# Mutating a nanobody against UPF0145 protein DCL42_08745

The target is the bacterial UPF0145 protein DCL42_08745.

Target sequence: MLITTTTSIDGRKVVEYKGIVTTQVFMGVNLFKDIFSGFRDIVGGRSKAMETEFNKAKELLLRELGDEAVNLRANAIIGLKIDFEDVGKVSGNAFMLLGTGTGVIIE

Starting nanobody, numbered sequentially rather than by an antibody scheme: QVQLVETGGGLVQPGGSLRLSCTASGFTFSSRAMTWYRQAPGKQRELVAVIYGSGRTANYTDSVRGRFTISRDNTKNMVYLQMNSLKPEDTAVYYCNVFSPSSWGQGTQVTVSS

A model of the two together, with the target as the first chain:
């Protein structure tokens, strides 16, 4: 499924707006311990473990958004925004990605 | 208003099984990640399991992996926790939760004792 941060897709026409898609994923449930405690201290470069967990979370987020768009009978997502949230108030050093976009039909 | 109601707790012997249920209302269930937490006496709440909106992907804390299974039914707005091979250290109040806004049910007591 085509997923873009733009409000339009050059060369394609948005013919229907199906609705808002939104989802959340955790950055590695098993990483609530030590890796997330050091996450905020890295400047200029991330550790390989943190980069791997961020990329896994992003890939999962996009997949979950795509599944929601399919349930709305959309064939694309426009206006994607990804936010990074600290949800530590529930279990300490916990982080989450929030994804939001618009499910559409494009031709 | 968000409402979460946990059921299915009880007293069970070590090695036994229980299935917890959580009924959710007041929000768009299928777009939200759902979690189970537990809180043992004198300890902070700890994350046990997460299931994402599609129901296709779940994850677990190491101490329960292979023994517990989280699942969801988006047609009934329900989330489940199947707990197998229970150990005394699994004794806790178990909570269903949804993030942002964070909402908690009353919890259900699980006691694993010989």
């Amino acid at each position: 499924m085509l997923i873009t941060t733009t409000t339009s897709i050059d060369g394609r026409k948005v013919v229907e707006y199906k609705g808002i898609v939104t989802t959340q994923v955790f950055m590695g449930v098993n990483l609530f311990k030590d890796i997330f405690s050091g996450f905020r201290d890295i400047v200029g470069g991330r550790s390989k473990a943190m980069e791997t967990e961020f990329n896994k979370a992003k890939e999962l987020l996009l997949r979950e958004l795509g599944d929601e768009a399919v349930n709305l009978r959309a064939n694309a997502i426009i206006g994607l925004k990804i936010d990074f949230e600290d949800v530590g108030k529930v279990s300490g050093n916990a982080f989450m990605l929030l994804g939001t976009g618009t499910g559409v039909i494009i031709e | 208003q968000v409402q979460l109601v946990e059921t299915g707790g009880g007293l069970v012997q070590p090695g036994g099984s229980l299935r917890l249920s959580c009924t959710a209302s007041g929000f768009t269930f299928s777009s939200r990640a759902m979690t189970w937490y537990r809180q043992a006496p004198g300890k902070q709440r700890e994350l046990v399991a997460v299931i994402y909106g599609s129901g296709r992907t779940a994850n677990y804390t190491d101490s329960v992996r292979g023994r517990f299974t989280i699942s969801r039914d988006n047609t009934k707005n329900m989330v489940y926790l199947q707990m197998n091979s229970l150990k005394p250290e699994d004794t806790a109040v178990y909570y269903c939760n949804v993030f942002s806004p964070s909402s908690w049910g009353q919890g259900t007591q699980v006691t694993v004792s010989s």

All structures and effects on binding described here were computed from models of the complex, and none was measured.

## Arg32 to Tyr and Ser100 to His

In the binder's CDR1, Arg32 only grazed target Gln24, while Ser100 in CDR3 had no steady contact. Changing them to Tyr and His was predicted to stabilize the complex, and both mutations were kept.

Tyr32 packed against Gln24, and the backbone of binder Phe99 gained a hydrogen bond to the same residue. His100 made no lasting contact. A flat ring may rest on this target strand better than a flexible arginine, though neither mutation was tested alone.

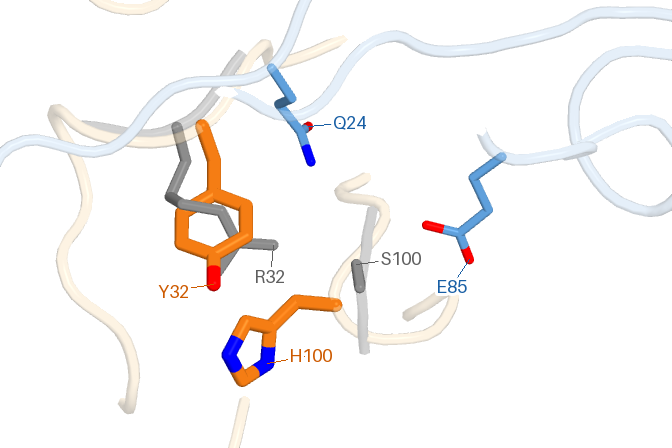
Arg32 to Tyr and Ser100 to His near target Gln24 and Glu85, with old side chains gray, new ones orange and target residues blue. Only one of the repeated predictions is pictured each time, with dashes for its possible hydrogen bonds; some don't hold up in repeat predictions, and the text doesn't count them.

## Ser30 to Lys and Phe99 to Gly

Binder Ser30 had no stable partner, whereas Phe99 lay against target Glu85, Val87 and Met96 and bonded to Gln24 through its backbone. With Lys and Gly in their places, predicted affinity fell sharply, and the pair was dropped.

No reliable pose emerged. Losing the ring's packing or adding a charge in CDR1 could each have contributed.

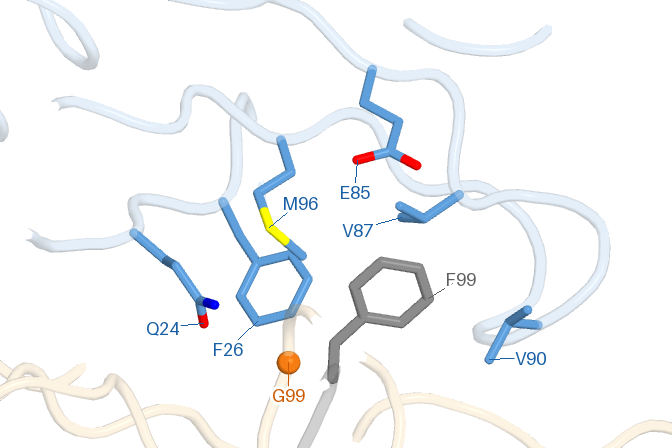
Phe99 to Gly, with target Gln24, Glu85, Val87 and Met96.

## Gly53 to Leu and Phe99 to Glu

The backbone of binder Gly53, in CDR2, hydrogen-bonded to target Glu64. It became Leu, while Phe99, with its contacts to Gln24, Glu85, Val87 and Met96, became Glu. This design was far inferior by the score and was discarded.

The model could not place it with confidence. Leucine may have crowded the CDR2 turn, and glutamate would have brought negative charge near target Glu85.

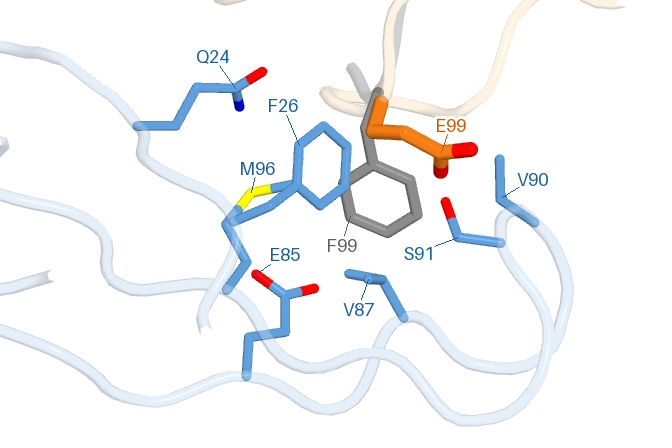
Phe99 to Glu, laid onto the earlier pose, with target Glu85, Val87 and Met96.

## Ser31 to Lys and Thr57 to Asp

Binder Ser31 touched target Thr22 and hydrogen-bonded to Glu68; binder Thr57 touched target Leu60 and hydrogen-bonded to Arg63. Replacing them with Lys and Asp was expected to hurt greatly, so neither was kept.

The binding pose became uncertain. Although each new charge was opposite to that of a nearby target residue, the small hydroxyl side chains may have offered a fit that charge alone could not replace.

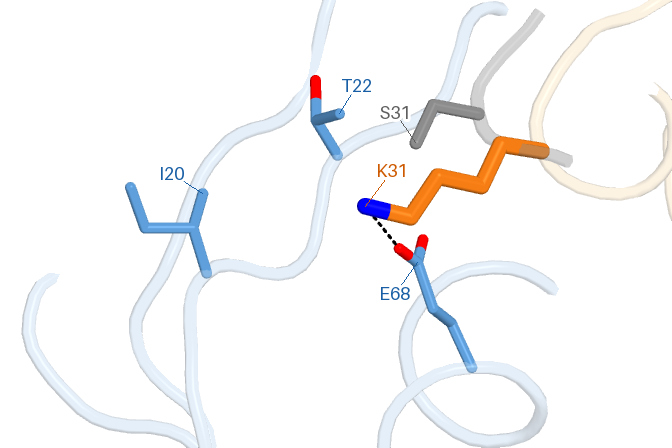
Ser31 to Lys, with target Ile20, Thr22 and Glu68.

## Met34 to Arg and Phe99 to Gly

Binder Met34, in CDR1, had no steady contact and was changed to Arg. Phe99, still against target Gln24, Glu85, Val87 and Met96, was changed to Gly. The modelled interaction got stronger, making this the best design so far.

Arg34 did not engage the target, and Gly99 merely brushed Gln24, Phe26 and Met96, but the pose shifted. Binder Ser31 gained a backbone hydrogen bond to target Thr23 and packing on Glu68, and Tyr32 reached target Thr22, while binder Ala33 lost its backbone bond to Gln24. Removing the ring may have let CDR1 settle differently. Since Gly99 had fared badly alongside Lys30, its effect appeared to depend on the accompanying mutation.

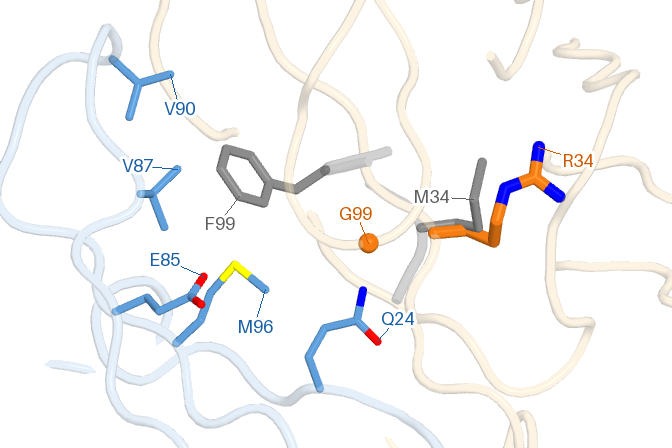
Phe99 to Gly and Met34 to Arg, with target Gln24, Glu85, Val87 and Met96.

## Tyr32 to Pro and Gly99 to Phe

Binder Tyr32 now lay along target Thr22, Thr23 and Gln24, and Gly99 lightly touched Gln24, Phe26 and Met96. Mutating them to Pro and Phe was predicted to destabilize the complex severely, and both were rejected.

Phe99 packed on target Gln24, Met96 and Leu98, and binder Tyr37 reached target Ser91. However, Pro32 made no steady contact, and binder Ser31 lost its hold on Thr22, Thr23 and Glu68. Proline restricts the backbone and has no amide hydrogen, so it may have distorted CDR1.

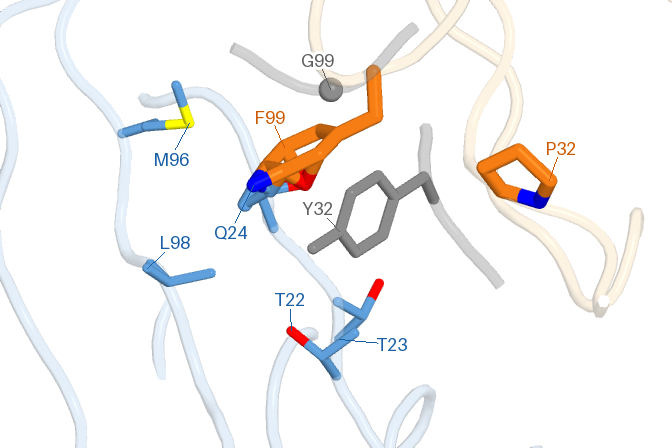
Gly99 to Phe and Tyr32 to Pro, with target Thr22, Gln24, Met96 and Leu98.

## Ser54 to Arg and Asn59 to Gly

In CDR2, Ser54 hydrogen-bonded to target Glu64 through backbone and side chain and touched Asp67, while Asn59 rested on target Val29. With Arg and Gly there, predicted affinity stayed about level, and the best design so far was retained.

Arg54 bonded to target Asn71 instead, and Gly59 only skimmed target Leu31 and Asp34. Binder Ala33 and Gln44 gained hydrogen bonds to target Gln24 and Gly88, respectively, while packing was rearranged elsewhere. Gains and losses apparently cancelled.

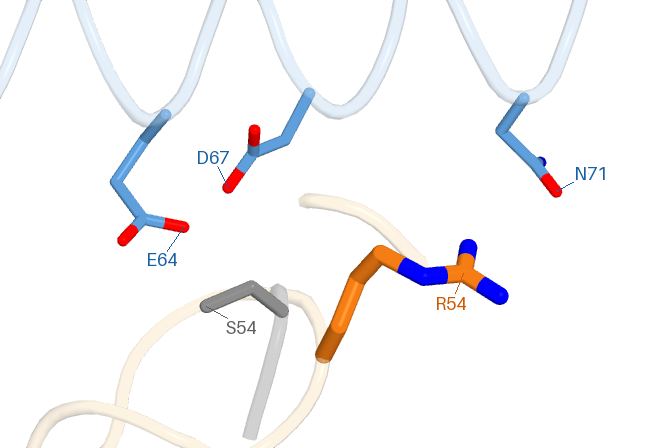
Ser54 to Arg, with target Glu64, Asp67 and Asn71.

## Phe29 to Tyr and Asn59 to Tyr

Binder Phe29, in CDR1, packed against target Thr22, and binder Asn59 against target Val29. When both became Tyr, the modelled interaction got much weaker, and the design was set aside.

Tyr29 lost touch with Thr22, while Tyr59 stayed on Val29. Binder His100 gained contact with target Glu85, and binder Gln44 left target Ser91. These modest changes did not explain so large a drop.

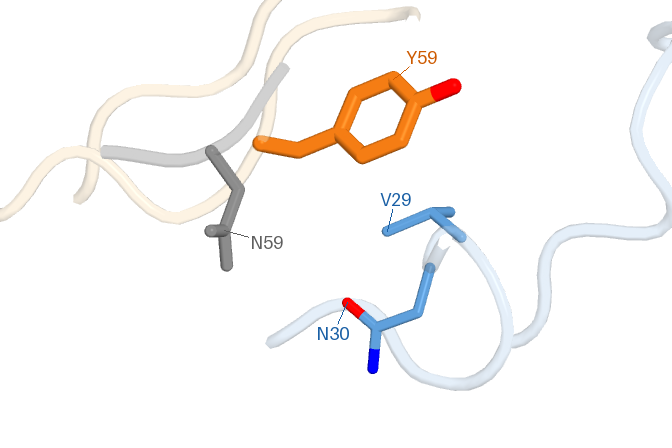
Asn59 to Tyr, with target Val29 and Asn30.

## Phe29 to Tyr and Ala58 to Gly

Binder Phe29, against target Thr22, again became Tyr, this time with Gly replacing Ala58, a CDR2 residue without steady contacts. The result was superior by the score, and both mutations were carried forward.

Neither new residue held the target. Binder Ala33 regained its backbone bond to target Gln24, and binder Tyr37 and Gln44 packed on target Ser91 and Gly92, respectively. Binder Gln44 and Arg45 let go of Ser91, and Tyr32 left Thr23. The benefit was probably indirect, perhaps through a more flexible CDR2. The shared Tyr29 also suggested that Tyr59 had been the liability in the previous design.

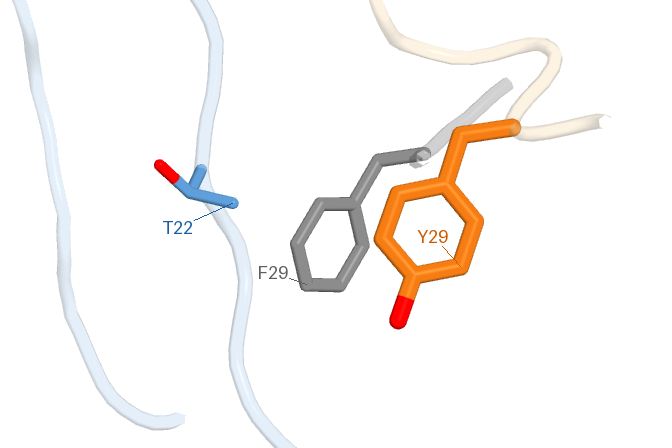
Phe29 to Tyr, with target Thr22.

## Ser54 to Gly and Pro101 to Lys

Binder Ser54 hydrogen-bonded to target Glu64, and Pro101 in CDR3 sat against target Val90. Substituting Gly and Lys made predicted affinity fall steeply, and the pair was not kept.

No dependable pose was found. Glycine removed a bonding hydroxyl, and lysine replaced a rigid, nonpolar neighbour of Val90 with a flexible, charged one; either could have mattered.

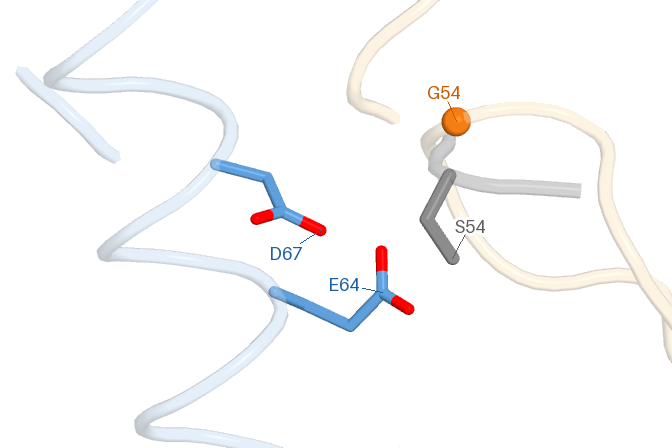
Ser54 to Gly, laid onto the earlier pose, with target Glu64 and Asp67.

## Tyr32 to Phe and Tyr52 to Lys

Binder Tyr32 packed on target Thr22 and Gln24. Tyr52, in CDR2, nestled among target Val25, Leu60 and Glu64 and hydrogen-bonded to the backbone of Phe26. Changing them to Phe and Lys was expected to hurt badly, and the design was dropped.

Its placement was unreliable. Lysine might pair with Glu64, but probably could not reproduce a broad ring bridging the target's strand and helix.

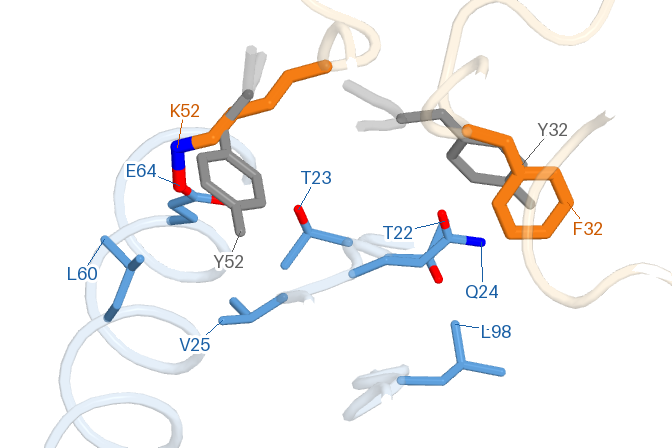
Tyr52 to Lys and Tyr32 to Phe, with target Gln24, Val25, Leu60 and Glu64.

## Ser54 to Arg and Pro101 to Ala

Binder Ser54, bonded to target Glu64, became Arg, and Pro101, against target Val90, became Ala. The design proved far inferior by the score and was rejected.

The model settled on no trustworthy pose. Arg54 had been tolerated earlier, so suspicion fell on losing the proline, although that earlier design also differed at other positions.

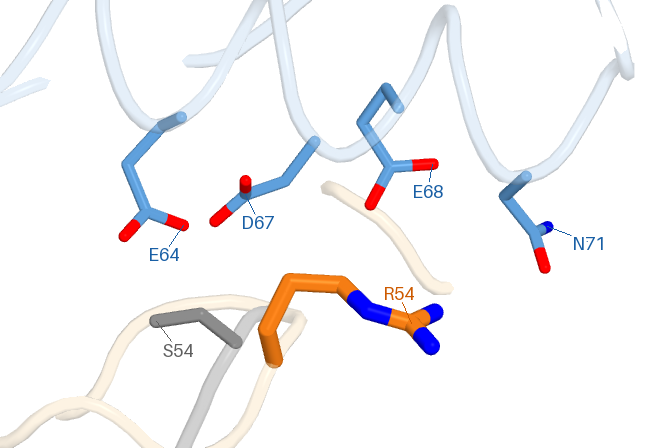
Ser54 to Arg, with target Glu64, Asp67, Glu68 and Asn71.

## Ser31 to Asp and Ser54 to Thr

Binder Ser31 hydrogen-bonded to target Thr23 and Glu68, and Ser54 to target Glu64. Asp and Thr in their places were predicted to destabilize the complex greatly, so both serines stayed.

No convincing pose remained. Aspartate could be repelled by Glu68, but lysine had also fared poorly here, suggesting that serine's small size and hydroxyl mattered. Threonine's extra methyl could not be judged separately.

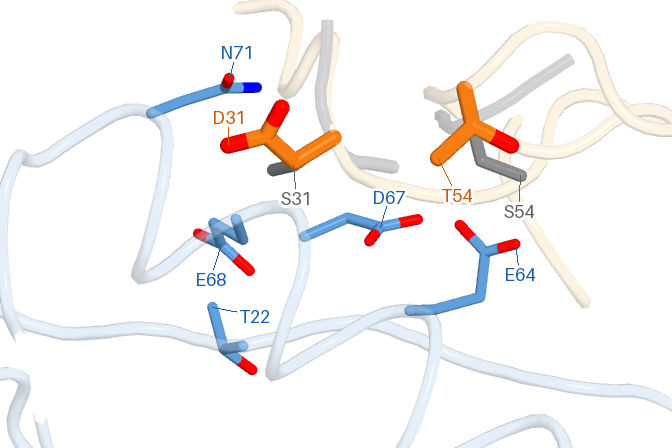
Ser31 to Asp and Ser54 to Thr, laid onto the earlier pose, with target Thr22, Glu64 and Glu68.

## Tyr32 to Phe and Tyr52 to Glu

Binder Tyr32, on target Thr22 and Gln24, became Phe, while Tyr52, contacting target Val25, Phe26, Leu60 and Glu64, became Glu. The modelled interaction weakened markedly, and neither mutation was adopted.

Phe32 kept its contacts and added target Leu98. Glu52 lost the tyrosine's contacts and sat near the like-charged Glu64. The pose shifted, breaking binder Ser31's bond to target Glu68. Position 52 was the likelier cause, and with both charges faring badly, the missing ring seemed the common problem.

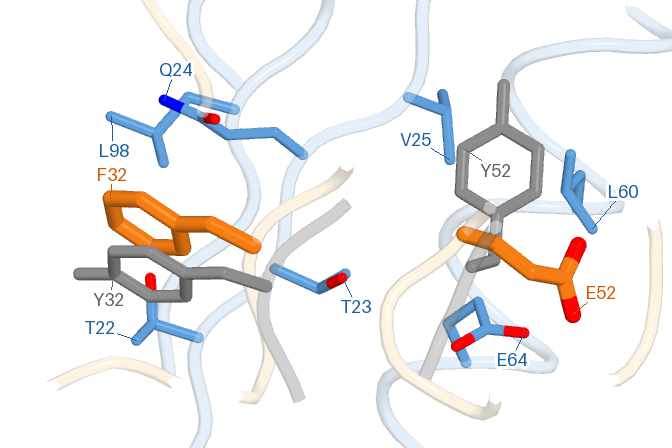
Tyr52 to Glu and Tyr32 to Phe, with target Val25, Leu60, Glu64 and Leu98.

## Tyr52 to Arg and Gly99 to Glu

Binder Tyr52, set between target Val25, Phe26, Leu60 and Glu64, was mutated to Arg. Gly99, just within reach of target Gln24, Phe26 and Met96, was mutated to Glu. Predicted affinity dropped a long way, and the design was discarded.

Its pose was unresolved. Arginine presumably could not replace the tyrosine's nonpolar packing, and glutamate may have suited the Phe26 and Met96 surface poorly.

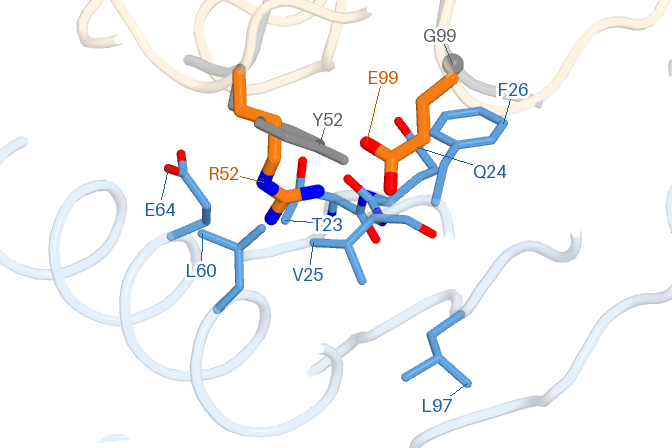
Tyr52 to Arg and Gly99 to Glu, laid onto the earlier pose, with target Gln24, Val25, Phe26, Leu60 and Glu64.

## Arg56 to Tyr and Gly99 to Gln

Binder Arg56, in CDR2, formed salt bridges with target Glu64 and Asp67 while lying against the like-charged Arg63. Gly99 had only faint contact with target Gln24, Phe26 and Met96. Replacing them with Tyr and Gln was expected to hurt considerably, and both were rejected.

The model gave no assured placement. Tyrosine could not form the salt bridges, and glutamine may have crowded the space around Gly99.

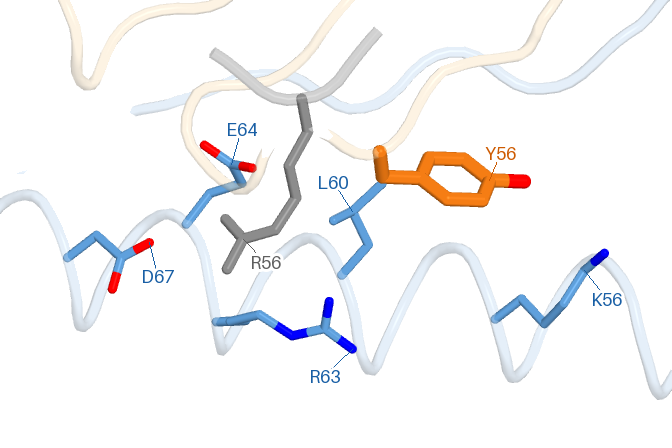
Arg56 to Tyr, with target Arg63, Glu64 and Asp67.

## Ser54 to Asp and Arg56 to Gly

Binder Ser54, hydrogen-bonded to target Glu64, became Asp, and Arg56, paired with Glu64 and Asp67, became Gly. The modelled interaction got far weaker, leaving the best design so far unchanged.

No credible pose was obtained. Together the mutations removed a positive charge and added a negative one opposite an acidic stretch of helix, which probably made repulsion dominant.

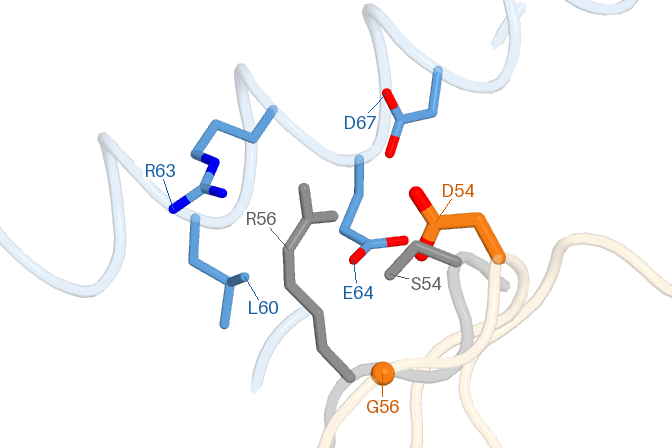
Arg56 to Gly and Ser54 to Asp, laid onto the earlier pose, with target Arg63, Glu64 and Asp67.

## The final design and what the target wants

The best design overall carried Phe29 to Tyr, Arg32 to Tyr, Met34 to Arg, Ala58 to Gly, Phe99 to Gly and Ser100 to His. It was far superior to the start by the score, with a moderately confident predicted interface.

Final sequence: QVQLVETGGGLVQPGGSLRLSCTASGFTYSSYARTWYRQAPGKQRELVAVIYGSGRTGNYTDSVRGRFTISRDNTKNMVYLQMNSLKPEDTAVYYCNVGHPSSWGQGTQVTVSS

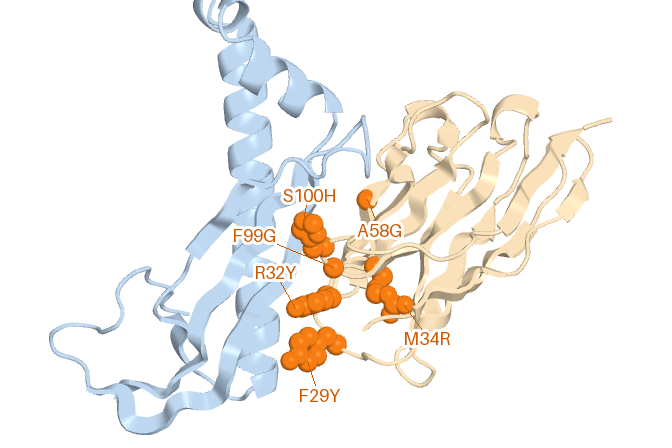
The final complex, with the target pale blue, the binder pale orange and side chains that differ from the start as orange spheres.

Because mutations came in pairs, single-position preferences remain inferences. Along the target strand from Thr22 to Met27, the predictions favor an aromatic ring at binder position 32 and backbone hydrogen bonds from Ser31 and Ala33. Binder Thr35, Leu47, Val50 and Tyr60 surround target Phe26, while Tyr52 links the strand to the helix.

On that helix, they favor small hydroxyl side chains at binder positions 31 and 54, facing target Glu68 and Glu64, and a positive Arg56 for Glu64 and Asp67. The target loop from Val90 to Ala94 is held by the binder's framework and Pro101. Beside His100, which packs on target Met96, glycine suited position 99 in the company of Arg34.

The predictions argue against charged replacements for binder Ser31 or Tyr52, acidic residues facing the helix, proline at 32, Glu or Gln at 99, and giving up Arg56 or Pro101.